Side-chain swaps in a minibinder against a Pseudomonas nuclease superfamily protein

The target is a PD-(D/E)XK nuclease superfamily protein from Pseudomonas, possibly a single domain of it: MTILTDADNVTRIITADGYFEDNATSFFSLRAYSHFVEITEKALQKAIHLLEANPRFLQVGEDDITNMICVAMRMAGINVEHDSMEGGHADLVVKNVRYKWLAEAKIKDDSYDYGWLWDGFMQLTERYATNTAGNNRAGFLVYIKQPNSKRVMKRWQDRMSEAEGYRFSFADSDFPLSFKSTHEHTRSGENCDVTHFSLSAYFQPVV

The starting binder has 70 residues: NFKRQARQFLRYLMQMDEAFREFVREIEENDFSDEEIERKKRELKRRLKDMYIDFARRINEQIAEERRRR

The binder lays two helices against a largely helical site. Its first helix runs from the target's Arg56 and Phe57, past Met68 and Val71, to Arg74, Met75 and a loop bearing Tyr19 and Phe20. Its second helix reaches from that loop back to the target's Phe57 and N terminus.

All structures and binding effects described here are predictions, not measurements. Each mutant is compared with the parent, meaning the best design so far, and every swap is made in the binder.

Leu10→Phe alters a first-helix residue that rests against the target's Asp64 and Met68. The mutant is disfavored by the calculation, and leucine stays. No reliable bound structure emerges, so the new contacts are unknown, but a rigid ring may fit this space less well than a smaller, branched side chain.

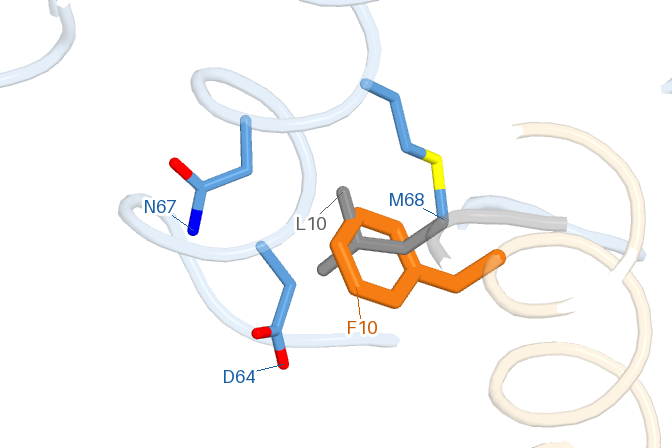
Leu10→Phe beside target Asp64, Asn67 and Met68, with the old side chain in gray, the new one in orange and target residues in blue. Here and below, any dashes link polar atoms that lie close in one sampled model; only those that persist from model to model count as bonds in the text.

On the second helix, Ile63→Gln replaces a side chain that lies against target Arg56. The calculation disfavors the swap and cannot place the mutant with confidence. Arginine has a hydrocarbon stem beneath its charged tip, and isoleucine may cover that stem better than polar glutamine does.

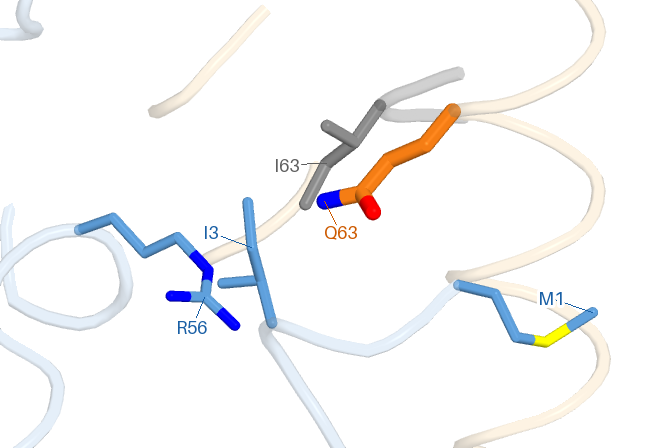
Ile63→Gln with target Met1, Ile3 and Arg56.

Phe9→Leu removes a first-helix ring nestled among the target's Leu51, Phe57 and Met68. This mutant is also disfavored, and its position on the target is uncertain. Leucine is still hydrophobic, which suggests that the size or flat shape of the ring matters as well.

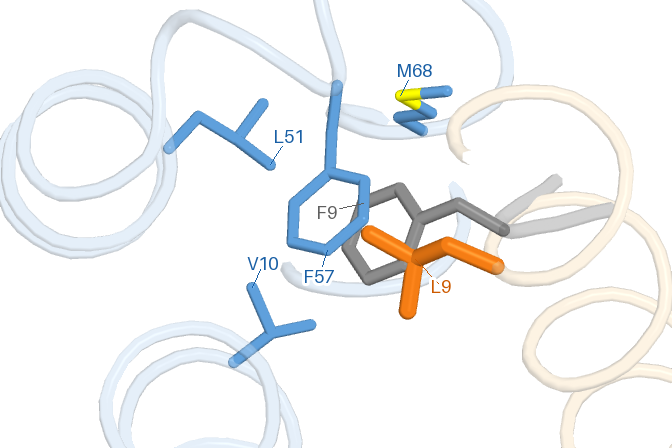
Phe9→Leu among target Val10, Leu51, Phe57 and Met68.

Phe55→Leu makes the same exchange on the second helix, where the binder's ring meets target Phe57. The calculation favors the parent. The mutant yields no dependable model, though the loss of packing between aromatic rings is a plausible cost.

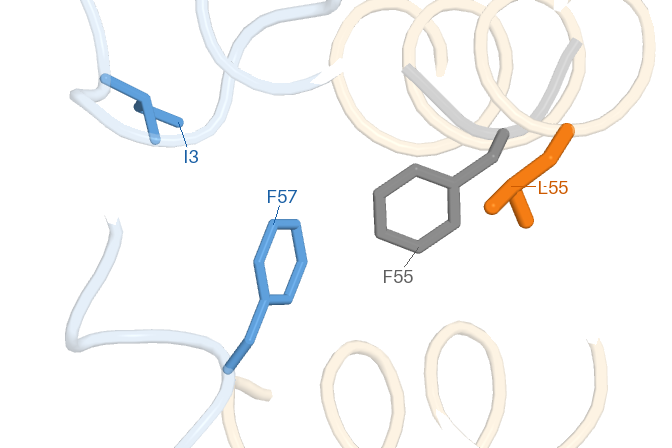
Phe55→Leu near target Ile3 and Phe57.

Lys45→Arg changes the positive group in a salt bridge from the second helix to the target's Asp17. The result is essentially unchanged, and lysine is retained. Arginine forms the same bridge, so either positive side chain appears to serve.

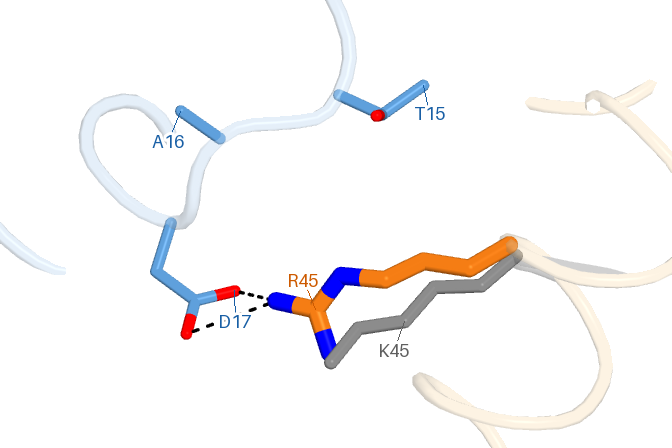
Lys45→Arg alongside target Thr15, Ala16 and Asp17.

Tyr12→Trp enlarges a first-helix residue that has no persistent contact with the target. The swap is disfavored by the calculation, and the bound arrangement becomes uncertain. The contacts offer no explanation.

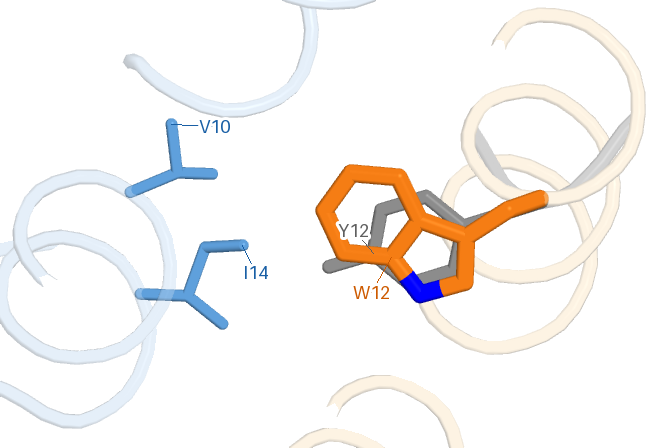
Tyr12→Trp with target Val10 and Ile14.

Ala6→Phe puts a ring where a first-helix methyl group touches the target's Phe57 and Val60. The calculation disfavors it and gives no trustworthy complex. Alanine probably lets the helix approach closely, leaving too little room for phenylalanine.

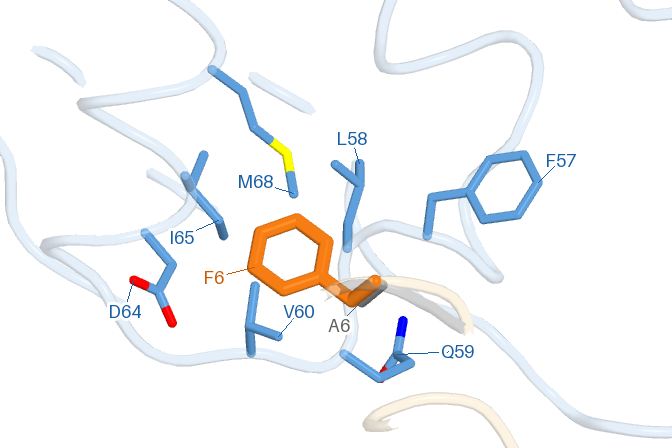
Ala6→Phe, overlaid on the parent's pose, with target Phe57, Val60, Asp64 and Met68 among the residues drawn.

Phe55→Trp offers target Phe57 a larger aromatic partner than the phenylalanine it touches in the parent. This mutant is disfavored, so the starting design remains the parent. Its contacts cannot be assigned reliably, but since leucine also falls short, the position seems to prefer the particular size and shape of phenylalanine.

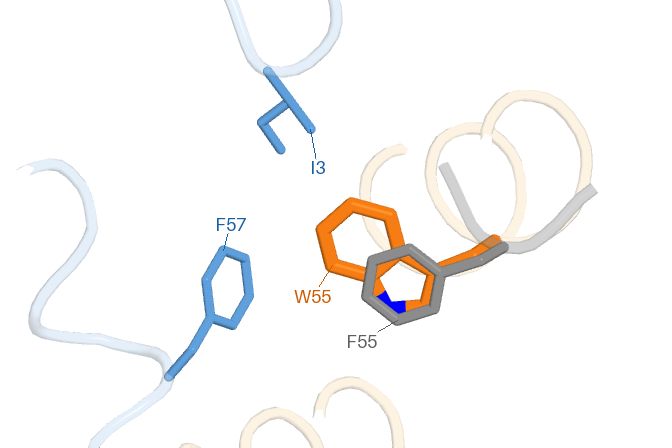
Phe55→Trp near target Ile3 and Phe57.

Met16→Leu substitutes a branched side chain for a flexible one that reaches from the first helix to the target's Ile14 and Met75. The calculation has no clear preference, and methionine stays. Leucine only grazes Met75, while binder Tyr12 gains a hydrogen bond to target Thr11 and binder Tyr52 gains one to the backbone of target Leu4. These gains may offset the lost packing.

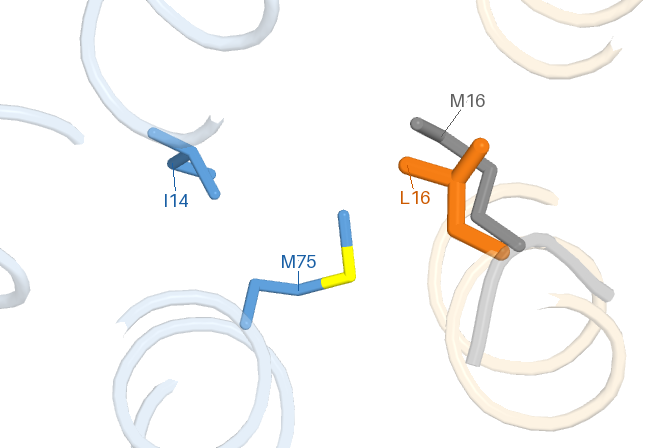
Met16→Leu beside target Ile14 and Met75.

Asp17→Leu removes a charge from the binder's first helix, where the aspartate touches target Val71 and forms a salt bridge with target Arg74. The mutant is favored by the calculation and becomes the parent. Leucine packs against the target's Val71, Arg74 and Met75, and the binder shifts. Binder Phe9, Lys45 and Lys49 now touch target Asn54, Thr15 and Thr11, respectively, while binder Leu10, Phe20 and Arg21 lose their packing against target Asp64, Tyr19 and Arg74. The likely reason for the gain is that this patch is mostly nonpolar. A carboxylate must shed water to sit there, and a salt bridge need not repay that cost.

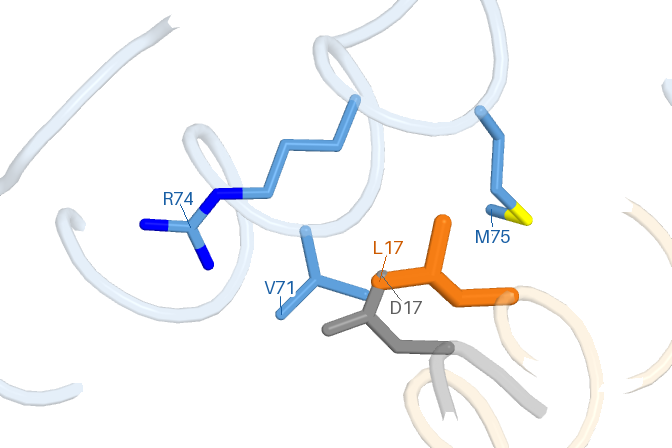
Asp17→Leu with target Val71, Arg74 and Met75.

Leu13→Val shortens the side chain one helical turn away, which leans on target Met68. The calculation strongly disfavors this swap, and no convincing bound structure results. Valine may fail to reach the methionine, and its branching next to the backbone also suits a helix less well.

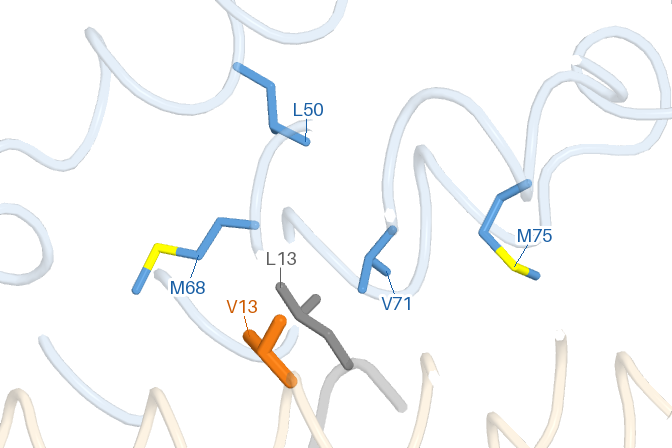
Leu13→Val among target Leu50, Met68, Val71 and Met75.

Phe9→Gly deletes the side chain that now contacts the target's Asn54, Phe57 and Met68. The mutant is heavily disfavored, and its placement is unresolved. Glycine presumably leaves a cavity and loosens the helix. Together with the earlier leucine swap, this suggests that the full ring is needed to fill the site.

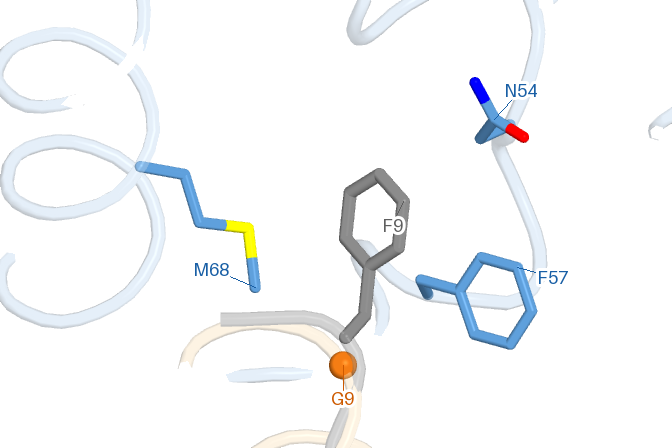
Phe9→Gly, overlaid on the parent's pose, with target Asn54, Phe57 and Met68.

Val24→Arg introduces a long, charged side chain late in the first helix, where valine makes no lasting target contact. The calculation strongly favors the mutant, which becomes the parent and carries both Leu17 and Arg24. The arginine forms hydrogen bonds to the backbone of target Tyr19 and Met75. Binder Leu13 also reaches target Met75, binder Phe20 regains target Tyr19, and binder Lys49 forms a salt bridge with target Asp8, although binder Ala6 leaves target Val60. Arginine can span a gap that valine cannot and donate hydrogen bonds to carbonyl oxygens, which probably anchors this end of the helix.

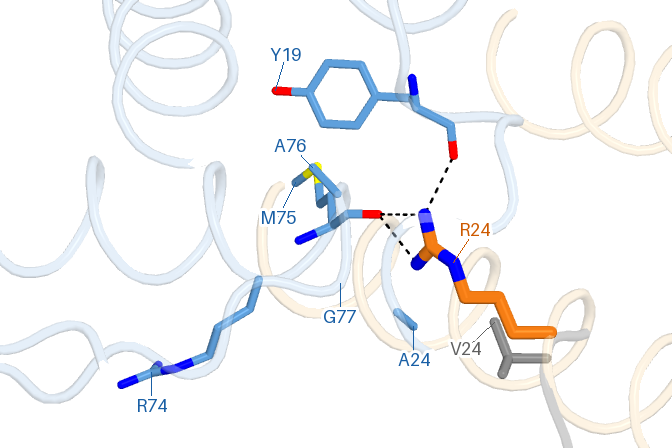
Val24→Arg with target Tyr19, Ala24, Arg74, Met75, Ala76 and Gly77.

Asn60→Asp adds a negative charge where the second helix brushes the target's Thr2, Ile3 and Leu4. The swap is neither favored nor disfavored and is not kept. Aspartate lightly touches target Ile3 and Arg56. Binder Ala6, Tyr52 and Ile53 gain packing against target Val60, Asp6 and Ile3, respectively, but target Arg56 loses its packing with binder Phe2 and Ile63 and its hydrogen bond with binder Gln5. The changes may roughly cancel.

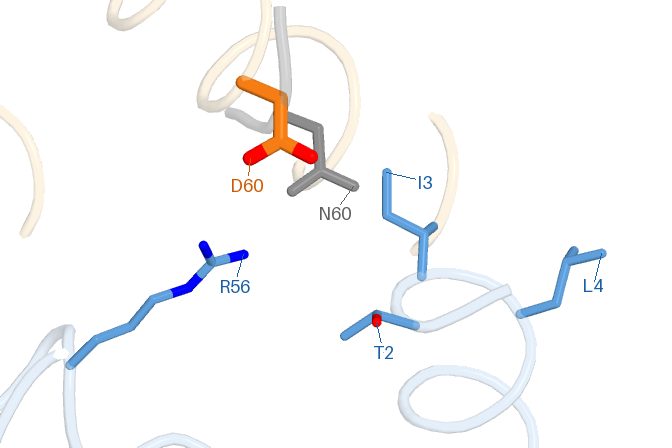
Asn60→Asp near target Thr2, Ile3, Leu4 and Arg56.

Phe2→Leu trims a residue at the start of the first helix that contacts the target's Arg56, Gln59 and Phe203. Mutant and parent come out about level, so phenylalanine remains. Leucine keeps the same partners, although binder Phe9 loses touch with target Asn54. An aromatic ring seems dispensable at position 2.

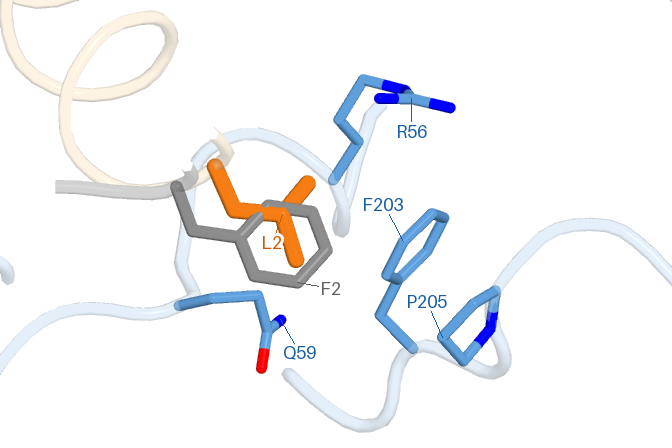
Phe2→Leu beside target Arg56, Gln59, Phe203 and Pro205.

Lys49→Ala removes the second-helix side chain that forms a salt bridge with target Asp8. The calculation registers little difference, and the parent stands. Alanine just reaches target Thr11, and binder Ile63 picks up target Ile3. The bridge may contribute little, as is common for charge pairs that compete with water.

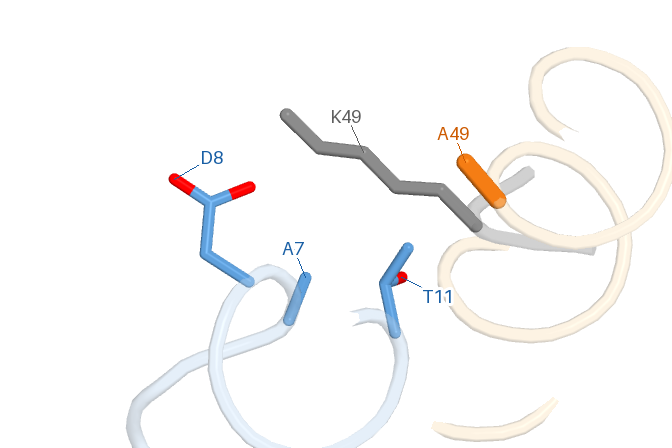
Lys49→Ala with target Ala7, Asp8 and Thr11.

Arg70→Val changes the binder's C-terminal residue, which lies beyond the second helix and skims target Val207. The swap is neutral in the calculation and is not carried forward. Valine has no persistent target contact, consistent with a position at the fringe of the interface.

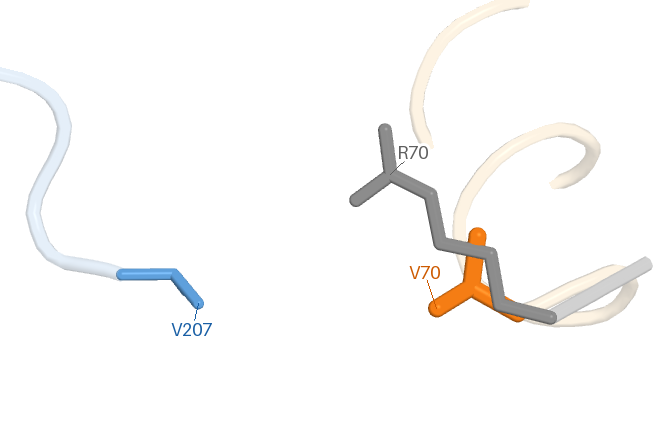
Arg70→Val near target Val207.

Leu17→Asp restores the original aspartate, now in the presence of binder Arg24, where leucine touches the target's Val71, Arg74 and Met75. It is strongly disfavored by the calculation. Aspartate keeps Val71 and recovers the salt bridge with Arg74, but it loses Met75, and the binder shifts. Binder Phe9, Leu13 and Met14 lose target Asn54, Met75 and Val71, respectively, while binder Ala6 and Leu10 gain target Val60 and Asn67. With or without Arg24, nonpolar packing appears to be worth more here than the charge pair.

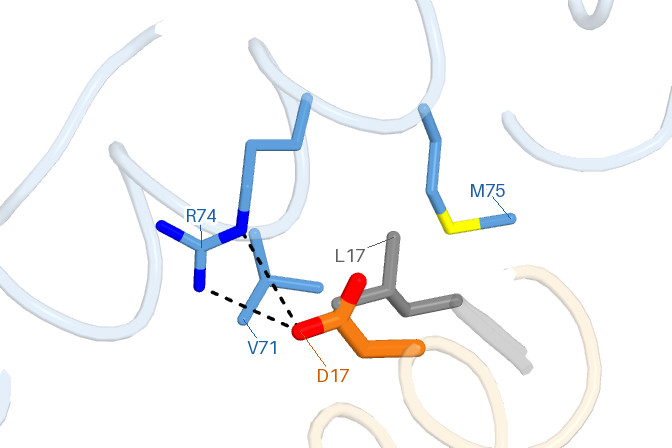
Leu17→Asp with target Val71, Arg74 and Met75.

The best design overall is Asp17→Leu + Val24→Arg, which the calculation strongly favors over the start and models with a confident interface: NFKRQARQFLRYLMQMLEAFREFRREIEENDFSDEEIERKKRELKRRLKDMYIDFARRINEQIAEERRRR

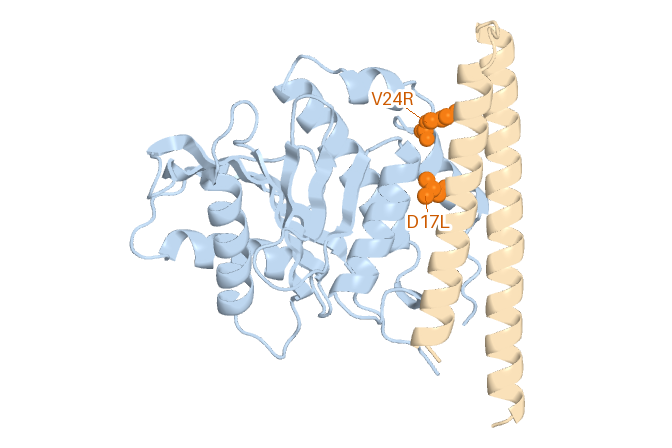
The final complex, with the target in pale blue, the binder in pale orange and the changed side chains, Leu17 and Arg24, as orange spheres.

Against this target, the predictions favor a continuous hydrophobic face on the binder's first helix. It needs a phenylalanine ring at position 9 against target Phe57 and Met68, and leucines at 10, 13 and 17 along the surface formed by target Met68, Val71 and Met75. Beyond that strip, arginine at 24 supplies long-reaching hydrogen bond donors for the target backbone. On the second helix, the predictions favor phenylalanine at 55 against target Phe57 and nonpolar isoleucine at 63 against target Arg56. Binder positions 2, 16, 45, 49, 60 and 70 tolerate the swaps tried, without clear predicted gain.

The changes to avoid, according to the predictions, are larger rings or added bulk at binder positions 6, 10, 12 and 55, smaller side chains at 9, 13 and 55, and a polar amide at 63. They also argue against aspartate at 17, even though target Arg74 offers it a salt bridge.